User: The target is a bacterial GAF domain-containing protein.

Target sequence: MNYQQRLDYLVNAIQKLSMVRDFETLAALVRHAARELTGADGATFVLRDGDQCHYRDEDAIGPLWKGQRFPMSACISGWVMLHREPVAIEDIYADARIPQDAYRSTFVRSLVMVPIRTLDPIGAIGNYWAGRHRSSPEEIYLLRALADSTSVAIENVRMFEDLEPRVLGDGTRVA

Starting minibinder: MRRAFEEALLIRLEVIYDSYRRMLRIIKRRLRRTRSRRERRRLRRLFRRARRAFRRRLRDFLQMAKEFPEFFEDNSD

Predicted complex (target, then binder):
């Protein structure tokens, strides 16, 4: 896709994200959109949980870290959230921030990681290639825009969950 | 390029506003219907949370627009 086609795709993805009311659909949309915008071989959807990074979901040509939790100090998604800026790494084996042992069994050779909600991060979107990949400023902008819109969607889903009444065993509704 | 980029920005901004208005409409409707003081307090907290999220979303959107000014110019010349 050229840049205008990627912008059009991004807008469509953002509009879909604005209507999402459940977390599974949100996560699926985000990881699919990240791969379409970048041509990445894999994408991860990472959520912050206290001092941990929860690799909540993934879509990739091979297994990554879905379901696993790492200290924020021990993963690149944690670094991105703590420093509040994207990371683009053309060769992960040449970057000291990468815990190489966690990557040796994967296809990954390069990555782009962006924070979800840049000014107060609640997660990250990871994008991964089997080969070396040099990211453009335009690509990083598209991913940052997706990530900020994902922040909106996460908050909406959480608020809709808080709006839905729960039914106790005796029929009483609660928040 | 510039026109497509500007159109995408306007749509992104519209989504921020529409998402906020939709949430407020739902919260306001529930507030009119509830007789529970506990539920009313919960809904007011949700209203404040939605307002904070909207203000942050707008601030972040405007900051991103300023950080990449070359994206607002057509460089196809």
């Amino acid at each position: 896709m050229n840049y205008q086609q990627r912008l059009d795709y991004l807008v469509n993805a953002i509009q879909k994200l604005s209507m999402v009311r459940d977390f599974e659909t949100l996560a699926a949309l985000v990881r699919h959109a990240a791969r379409e915008l970048t041509g990445a071989d894999g994408a991860t959807f990472v959520l912050r949980d206290g001092d941990q990074c929860h690799y909540r979901d993934e879509d990739a040509i091979g297994p990554l870290w879905k379901g696993q939790r790492f200290p924020m100090s021990a993963c690149i998604s944690g670094w991105v959230m703590l420093h509040r800026e994207p990371v683009a790494i053309e060769d992960i084996y040449a970057d000291a921030r990468i815990p190489q042992d966690a990557y040796r069994s994967t296809f990954v050779r390069s990555l782009v990681m962006v924070p979800i909600r840049t000014l107060d991060p609640i997660g990250a979107i990871g994008n991964y290639w089997a080969g070396r990949h040099r990211s453009s400023p335009e690509e990083i902008y598209l991913l940052r825009a997706l990530a900020d819109s994902t922040s909106v969607a996460i908050e909406n889903v959480r608020m809709f969950e808080d709006l839905e009444p729960r039914v106790l065993g005796d029929g009483t509704r609660v928040a | 390029m510039r026109r497509a980029f500007e159109e995408a920005l306007l749509i992104r901004l519209e989504v921020i506003y529409d998402s906020y208005r939709r949430m407020l409409r739902i919260i306001k409707r529930r507030l009119r219907r509830t007789r529970s003081r506990r539920e009313r307090r919960r809904l007011r907290r949700l209203f404040r949370r939605a307002r904070r999220a909207f203000r942050r979303r707008l601030r972040d959107f405007l900051q991103m627009a300023k950080e990449f000014p070359e994206f607002f110019e057509d460089n196809s010349d």

Advisor: All structures and binding outcomes here are computed predictions, not measurements.

User: Can the binder's Phe71→His variant out-bind its parent, the starting design?

Advisor: No, it is predicted to tie, so the parent stays. In helix 2, Phe71 rests against the target's Pro137, Glu138 and Tyr141. Histidine gives up Tyr141 but hydrogen-bonds to Glu138, perhaps an even trade.

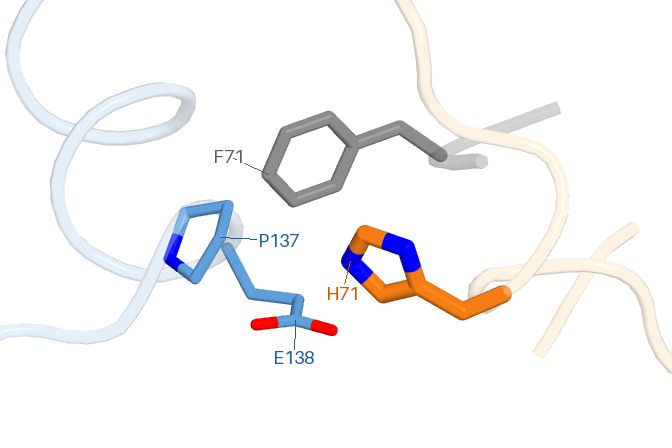
Phe71→His, with the old side chain gray, the new one orange, and target Pro137 and Glu138 blue. Dashes in these pictures mark polar contacts in a single prediction; the discussion ignores those that don't recur across predictions.

User: Does Arg56→Lys show enhanced predicted affinity?

Advisor: No, greatly diminished. Arg56, in helix 2, lies against target Arg117 despite their like charges and forms a salt bridge with target Glu155. The variant has no reliable bound structure. Lysine keeps the charge, so arginine's reach or flat guanidinium group may matter.

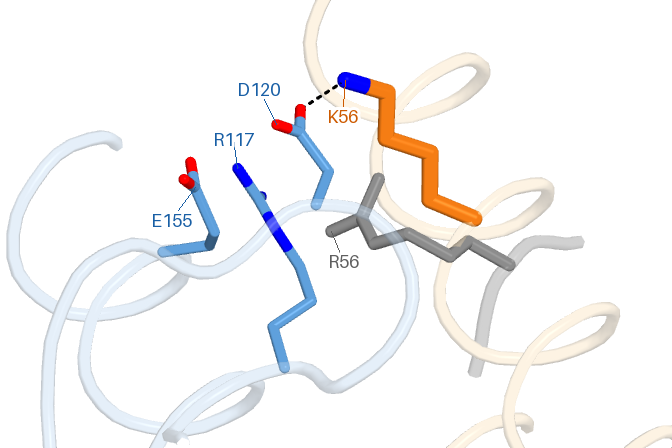
Arg56→Lys with target Arg117, Asp120 and Glu155.

User: With Ala4→Gln, Phe5→Trp, Ser19→His and Met64→Gly, would the binder lose grip?

Advisor: Yes, its predicted grip would loosen sharply. In helix 1, Ala4 grazes target Gln4, Phe5 meets target Leu7 and Tyr141, and Ser19 hydrogen-bonds to target Asn156. In helix 2, Met64 covers target Tyr141, Arg144 and Ala145. Glycine would remove that packing, but the variant cannot be placed confidently, and no single edit can be blamed.

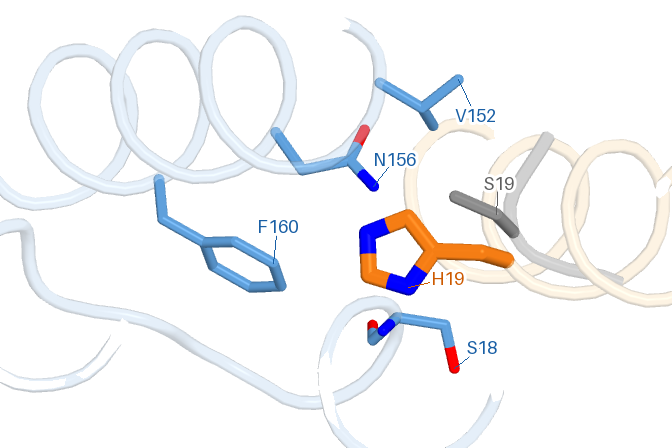
Ser19→His with target Ser18, Val152, Asn156 and Phe160.

User: Is a variant with Ala4→Met, Val15→Leu, Arg57→Met and Met64→Gln a stronger binder?

Advisor: No, it is predicted to be far weaker. Besides altering positions 4 and 64, it replaces helix 1's Val15, which touches target Ile14, and helix 2's Arg57, which engages target Val152, Glu155 and Asn156. Its placement is uncertain, leaving the cause unresolved.

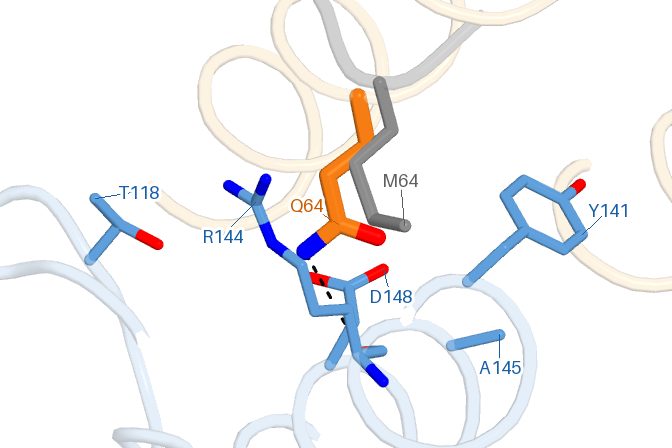
Met64→Gln with target Thr118, Tyr141, Arg144, Ala145 and Asp148.

User: Would ordering Arg42→Tyr give me a better binder?

Advisor: No, a much worse one is expected. Arg42, in helix 2, hydrogen-bonds to the backbone of target Asp162. A rigid tyrosine may be unable to reproduce that bond, though no dependable pose emerges to show it.

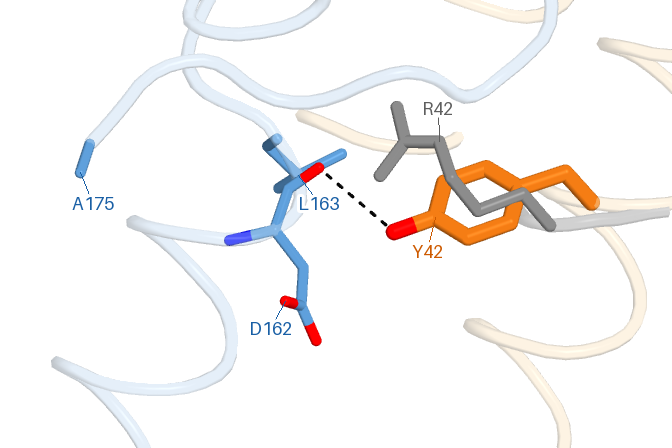
Arg42→Tyr with target Asp162, Leu163 and Ala175.

User: How would you characterise the impact of Phe71→Tyr on the bound state?

Advisor: Its predicted stability is essentially unaltered. Tyrosine loses the original ring's steady packing, while binder Phe72 settles against target Glu138, possibly compensating. The edit is not kept.

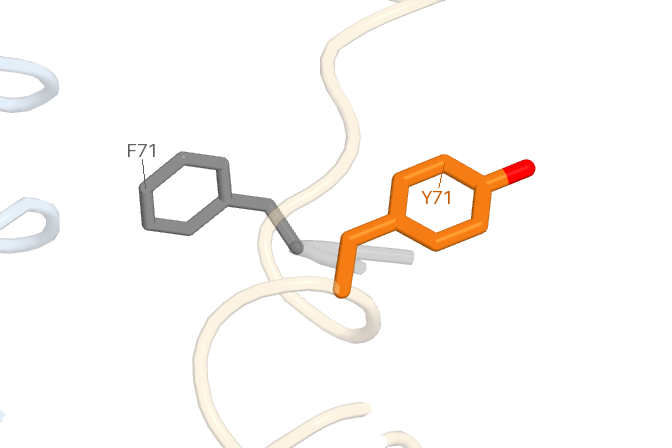
Phe71→Tyr, with no target residue near enough to draw.

User: Can Arg30→Asn with Arg59→Lys out-bind the parent?

Advisor: No, it is predicted to fall far short. Helix 1's Arg30 leans on target Leu163 and hydrogen-bonds to its backbone, whereas helix 2's Arg59 only brushes target Leu119. Asparagine may be too short, but the edits come together and the resulting structure is uncertain.

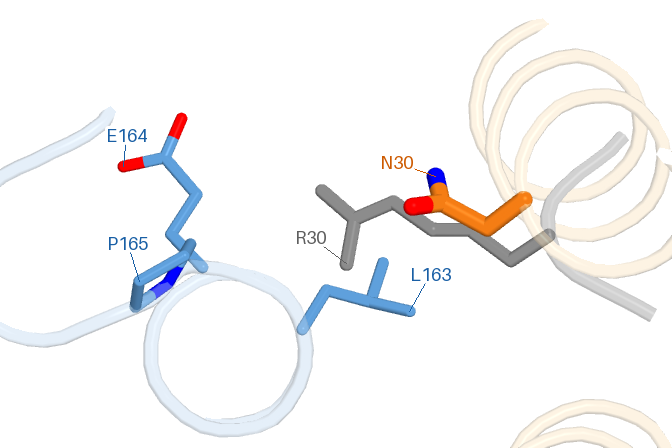
Arg30→Asn with target Leu163, Glu164 and Pro165.

User: Does Ile11→Leu with Phe71→His show enhanced affinity?

Advisor: No, predicted affinity is comparable, so the starting design remains the parent. In helix 1, Leu11 retains target Val11 and Gln15 and adds Ile14, which binder Val15 releases. His71 touches only target Glu138. Packing seems merely redistributed.

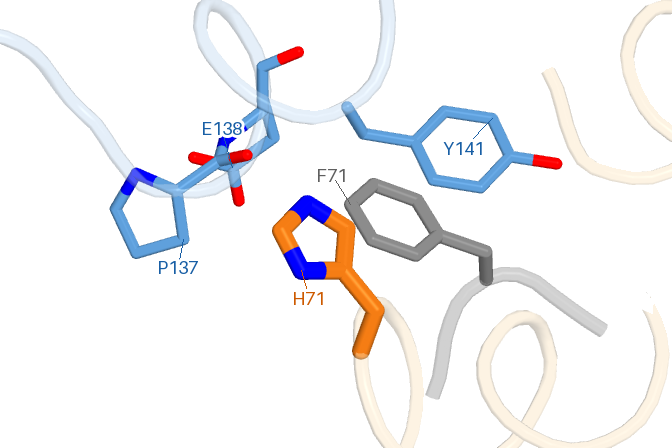
Phe71→His with target Pro137, Glu138 and Tyr141.

User: If Phe72→Leu were made, would it lose grip?

Advisor: No, its predicted grip would tighten, and it becomes the parent. Neither side chain at this helix 2 position touches the target steadily. Binder Arg12 loses its hydrogen bond to target Tyr141, and binder Phe68 leaves target Tyr141 and Arg144. The contacts do not explain the gain.

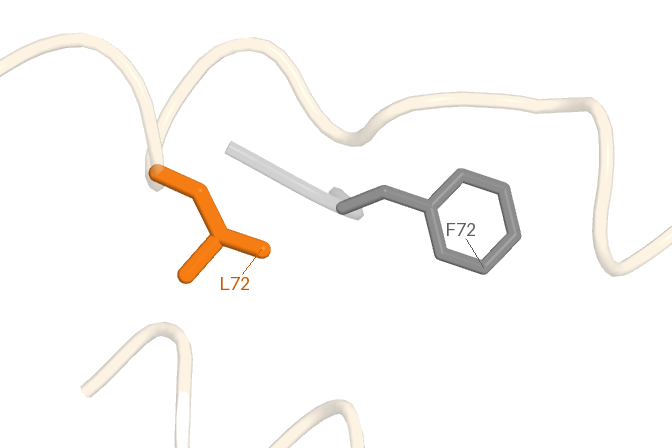
Phe72→Leu, with no target residue near enough to draw.

User: Is Ile26→Tyr a stronger binder than this parent?

Advisor: No, it is predicted to be equivalent and is not kept. In helix 1, tyrosine preserves isoleucine's packing against target Phe160 and Leu163 and adds a hydrogen bond to Glu164. That bond may do little more than replace bonds to water.

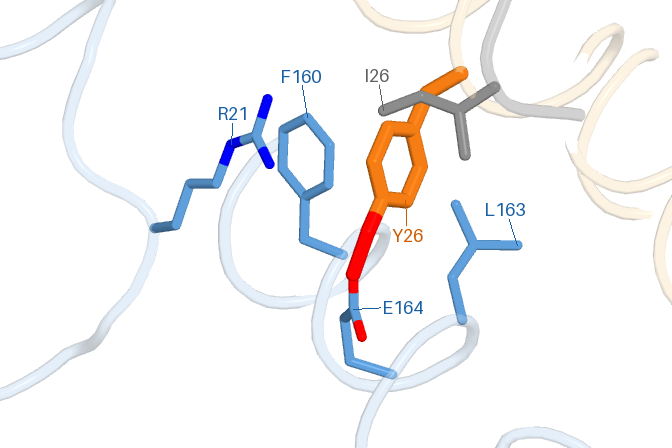
Ile26→Tyr with target Arg21, Phe160, Leu163 and Glu164.

User: Would ordering Ser19→Asn, Met23→Phe, Ile26→Ala and Phe71→Trp together give me a better binder?

Advisor: Yes, a better one is predicted, and all four carry forward. In helix 1, Asn19 rests against target Asn156 where serine made a hydrogen bond. Phe23 keeps methionine's contacts with target Met159, Phe160 and Leu163, while Ala26 now only skims that patch. Trp71 covers target Tyr3, Pro137, Glu138 and Tyr141, as the parent's Phe71 does.

Elsewhere, binder Arg12 regains its bond to target Tyr141, and binder Arg22 approaches the like-charged target Arg21. Larger aromatic surfaces may fill the hydrophobic patches better, but no edit is isolated.

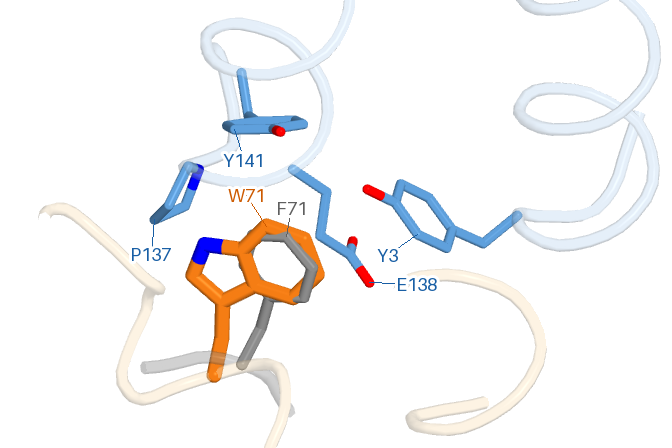
Phe71→Trp with target Tyr3, Pro137, Glu138 and Tyr141.

User: How do Ser36→Pro and Glu67→Met affect the bound state?

Advisor: It is predicted to be destabilised, so both are dropped. Binder position 36, in a loop, makes no lasting target contact either way. In helix 2, methionine removes Glu67's salt bridge with target Arg144, although binder Pro69 gains contact with target Tyr141. The lost charge pair is a plausible cause, but the loop edit could contribute.

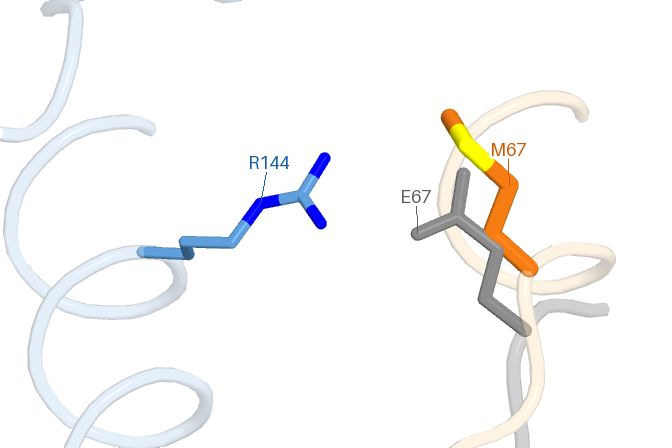
Glu67→Met with target Arg144.

User: Can Arg57→Asp with Asp60→Glu out-bind the parent?

Advisor: Yes, it is predicted to, and it becomes the parent. Both sit in helix 2. Asp57 still touches target Val152 but loses arginine's salt bridge to Glu155 and hydrogen bond to Asn156. Binder Arg56 also loses its bridge to target Glu155, which now pairs with binder Arg49.

Where Asp60 rests on target Leu119, Glu60 spans Arg117, Thr118 and Leu119 and hydrogen-bonds to the backbone of the latter two. Its extra length may let the carboxylate reach this target loop, though credit belongs to the edits jointly.

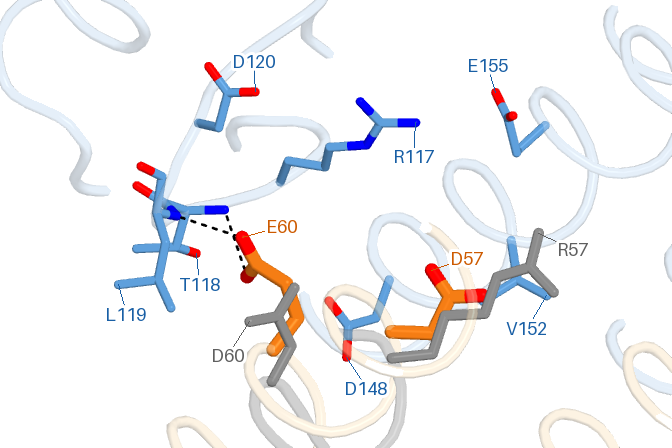
Asp60→Glu and Arg57→Asp with target Arg117, Thr118, Leu119, Val152 and Glu155.

User: Does Phe68→Val show enhanced affinity?

Advisor: No, computed affinity is comparable, and the parent stays. Phe68, in helix 2, has no persistent target contact in this parent, and neither does valine, which probably explains the tolerance.

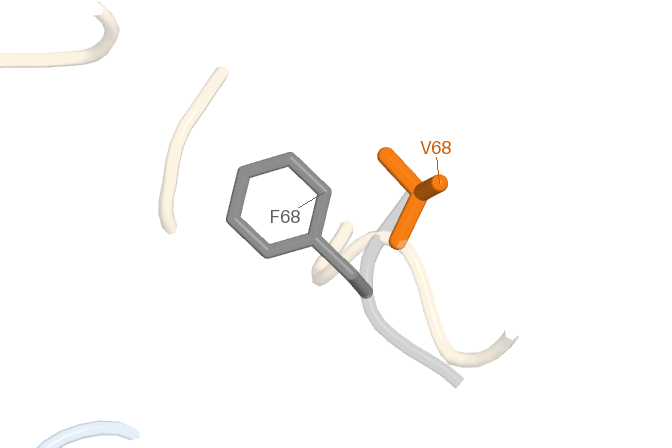
Phe68→Val, with no target residue near enough to draw.

User: Would Met64→Asp lose grip on the target?

Advisor: Yes, its predicted grip would loosen greatly. Methionine's packing against target Tyr141, Arg144 and Ala145 disappears, and aspartate sits near target Asp148. Binder Arg12 also loses target Ile14 and Ala145. Lost hydrophobic contact and charge repulsion probably outweigh the new packing elsewhere along helix 1.

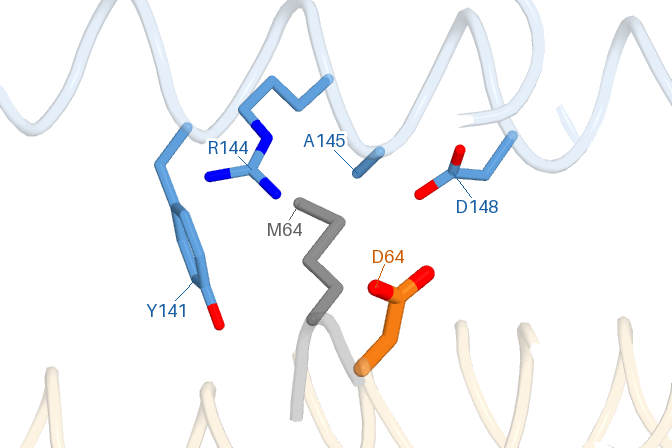
Met64→Asp with target Tyr141, Arg144, Ala145 and Asp148.

User: Which design is best overall?

Advisor: The one carrying Ser19→Asn, Met23→Phe, Ile26→Ala, Arg57→Asp, Asp60→Glu, Phe71→Trp and Phe72→Leu. It is predicted to bind far better than the start, with a confidently modelled interface.

Its sequence: MRRAFEEALLIRLEVIYDNYRRFLRAIKRRLRRTRSRRERRRLRRLFRRARRAFRRDLREFLQMAKEFPEWLEDNSD

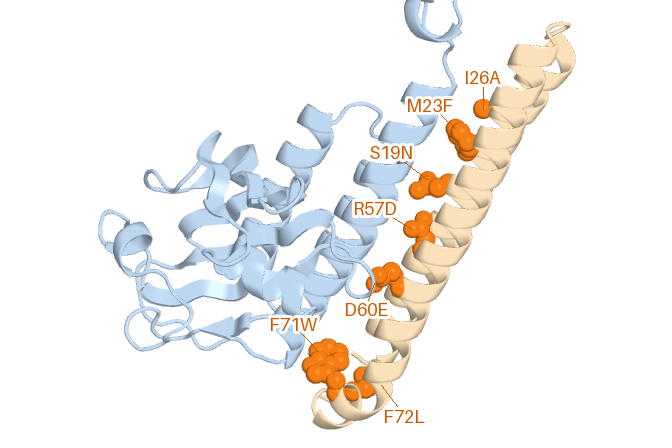
The final complex, with the target pale blue, the binder pale orange and changed side chains as orange spheres.

User: What does this target want from a binder?

Advisor: The predictions favor hydrophobic packing on its helices: binder Met64 against target Tyr141 and Ala145, Trp71 around target Pro137 and Tyr141, and Phe23 against target Met159, Phe160 and Leu163. Those aromatics improve the design only as part of a group, and position 71 tolerates other rings.

They also favor long charged side chains: binder Arg30 and Arg42 reaching the target backbone at Asp162 and Leu163, Arg56 against target Arg117, Glu60 at the target's Thr118–Leu119 loop, and Glu67 opposite target Arg144. Of these, single edits support only Arg42 and Arg56. Leucine is favored over phenylalanine at binder position 72 for unclear reasons, while 26 and 68 allow variation.

The predictions argue against aspartate at 64, tyrosine at 42 and even the conservative lysine at 56, and against assuming that an added hydrogen bond improves binding.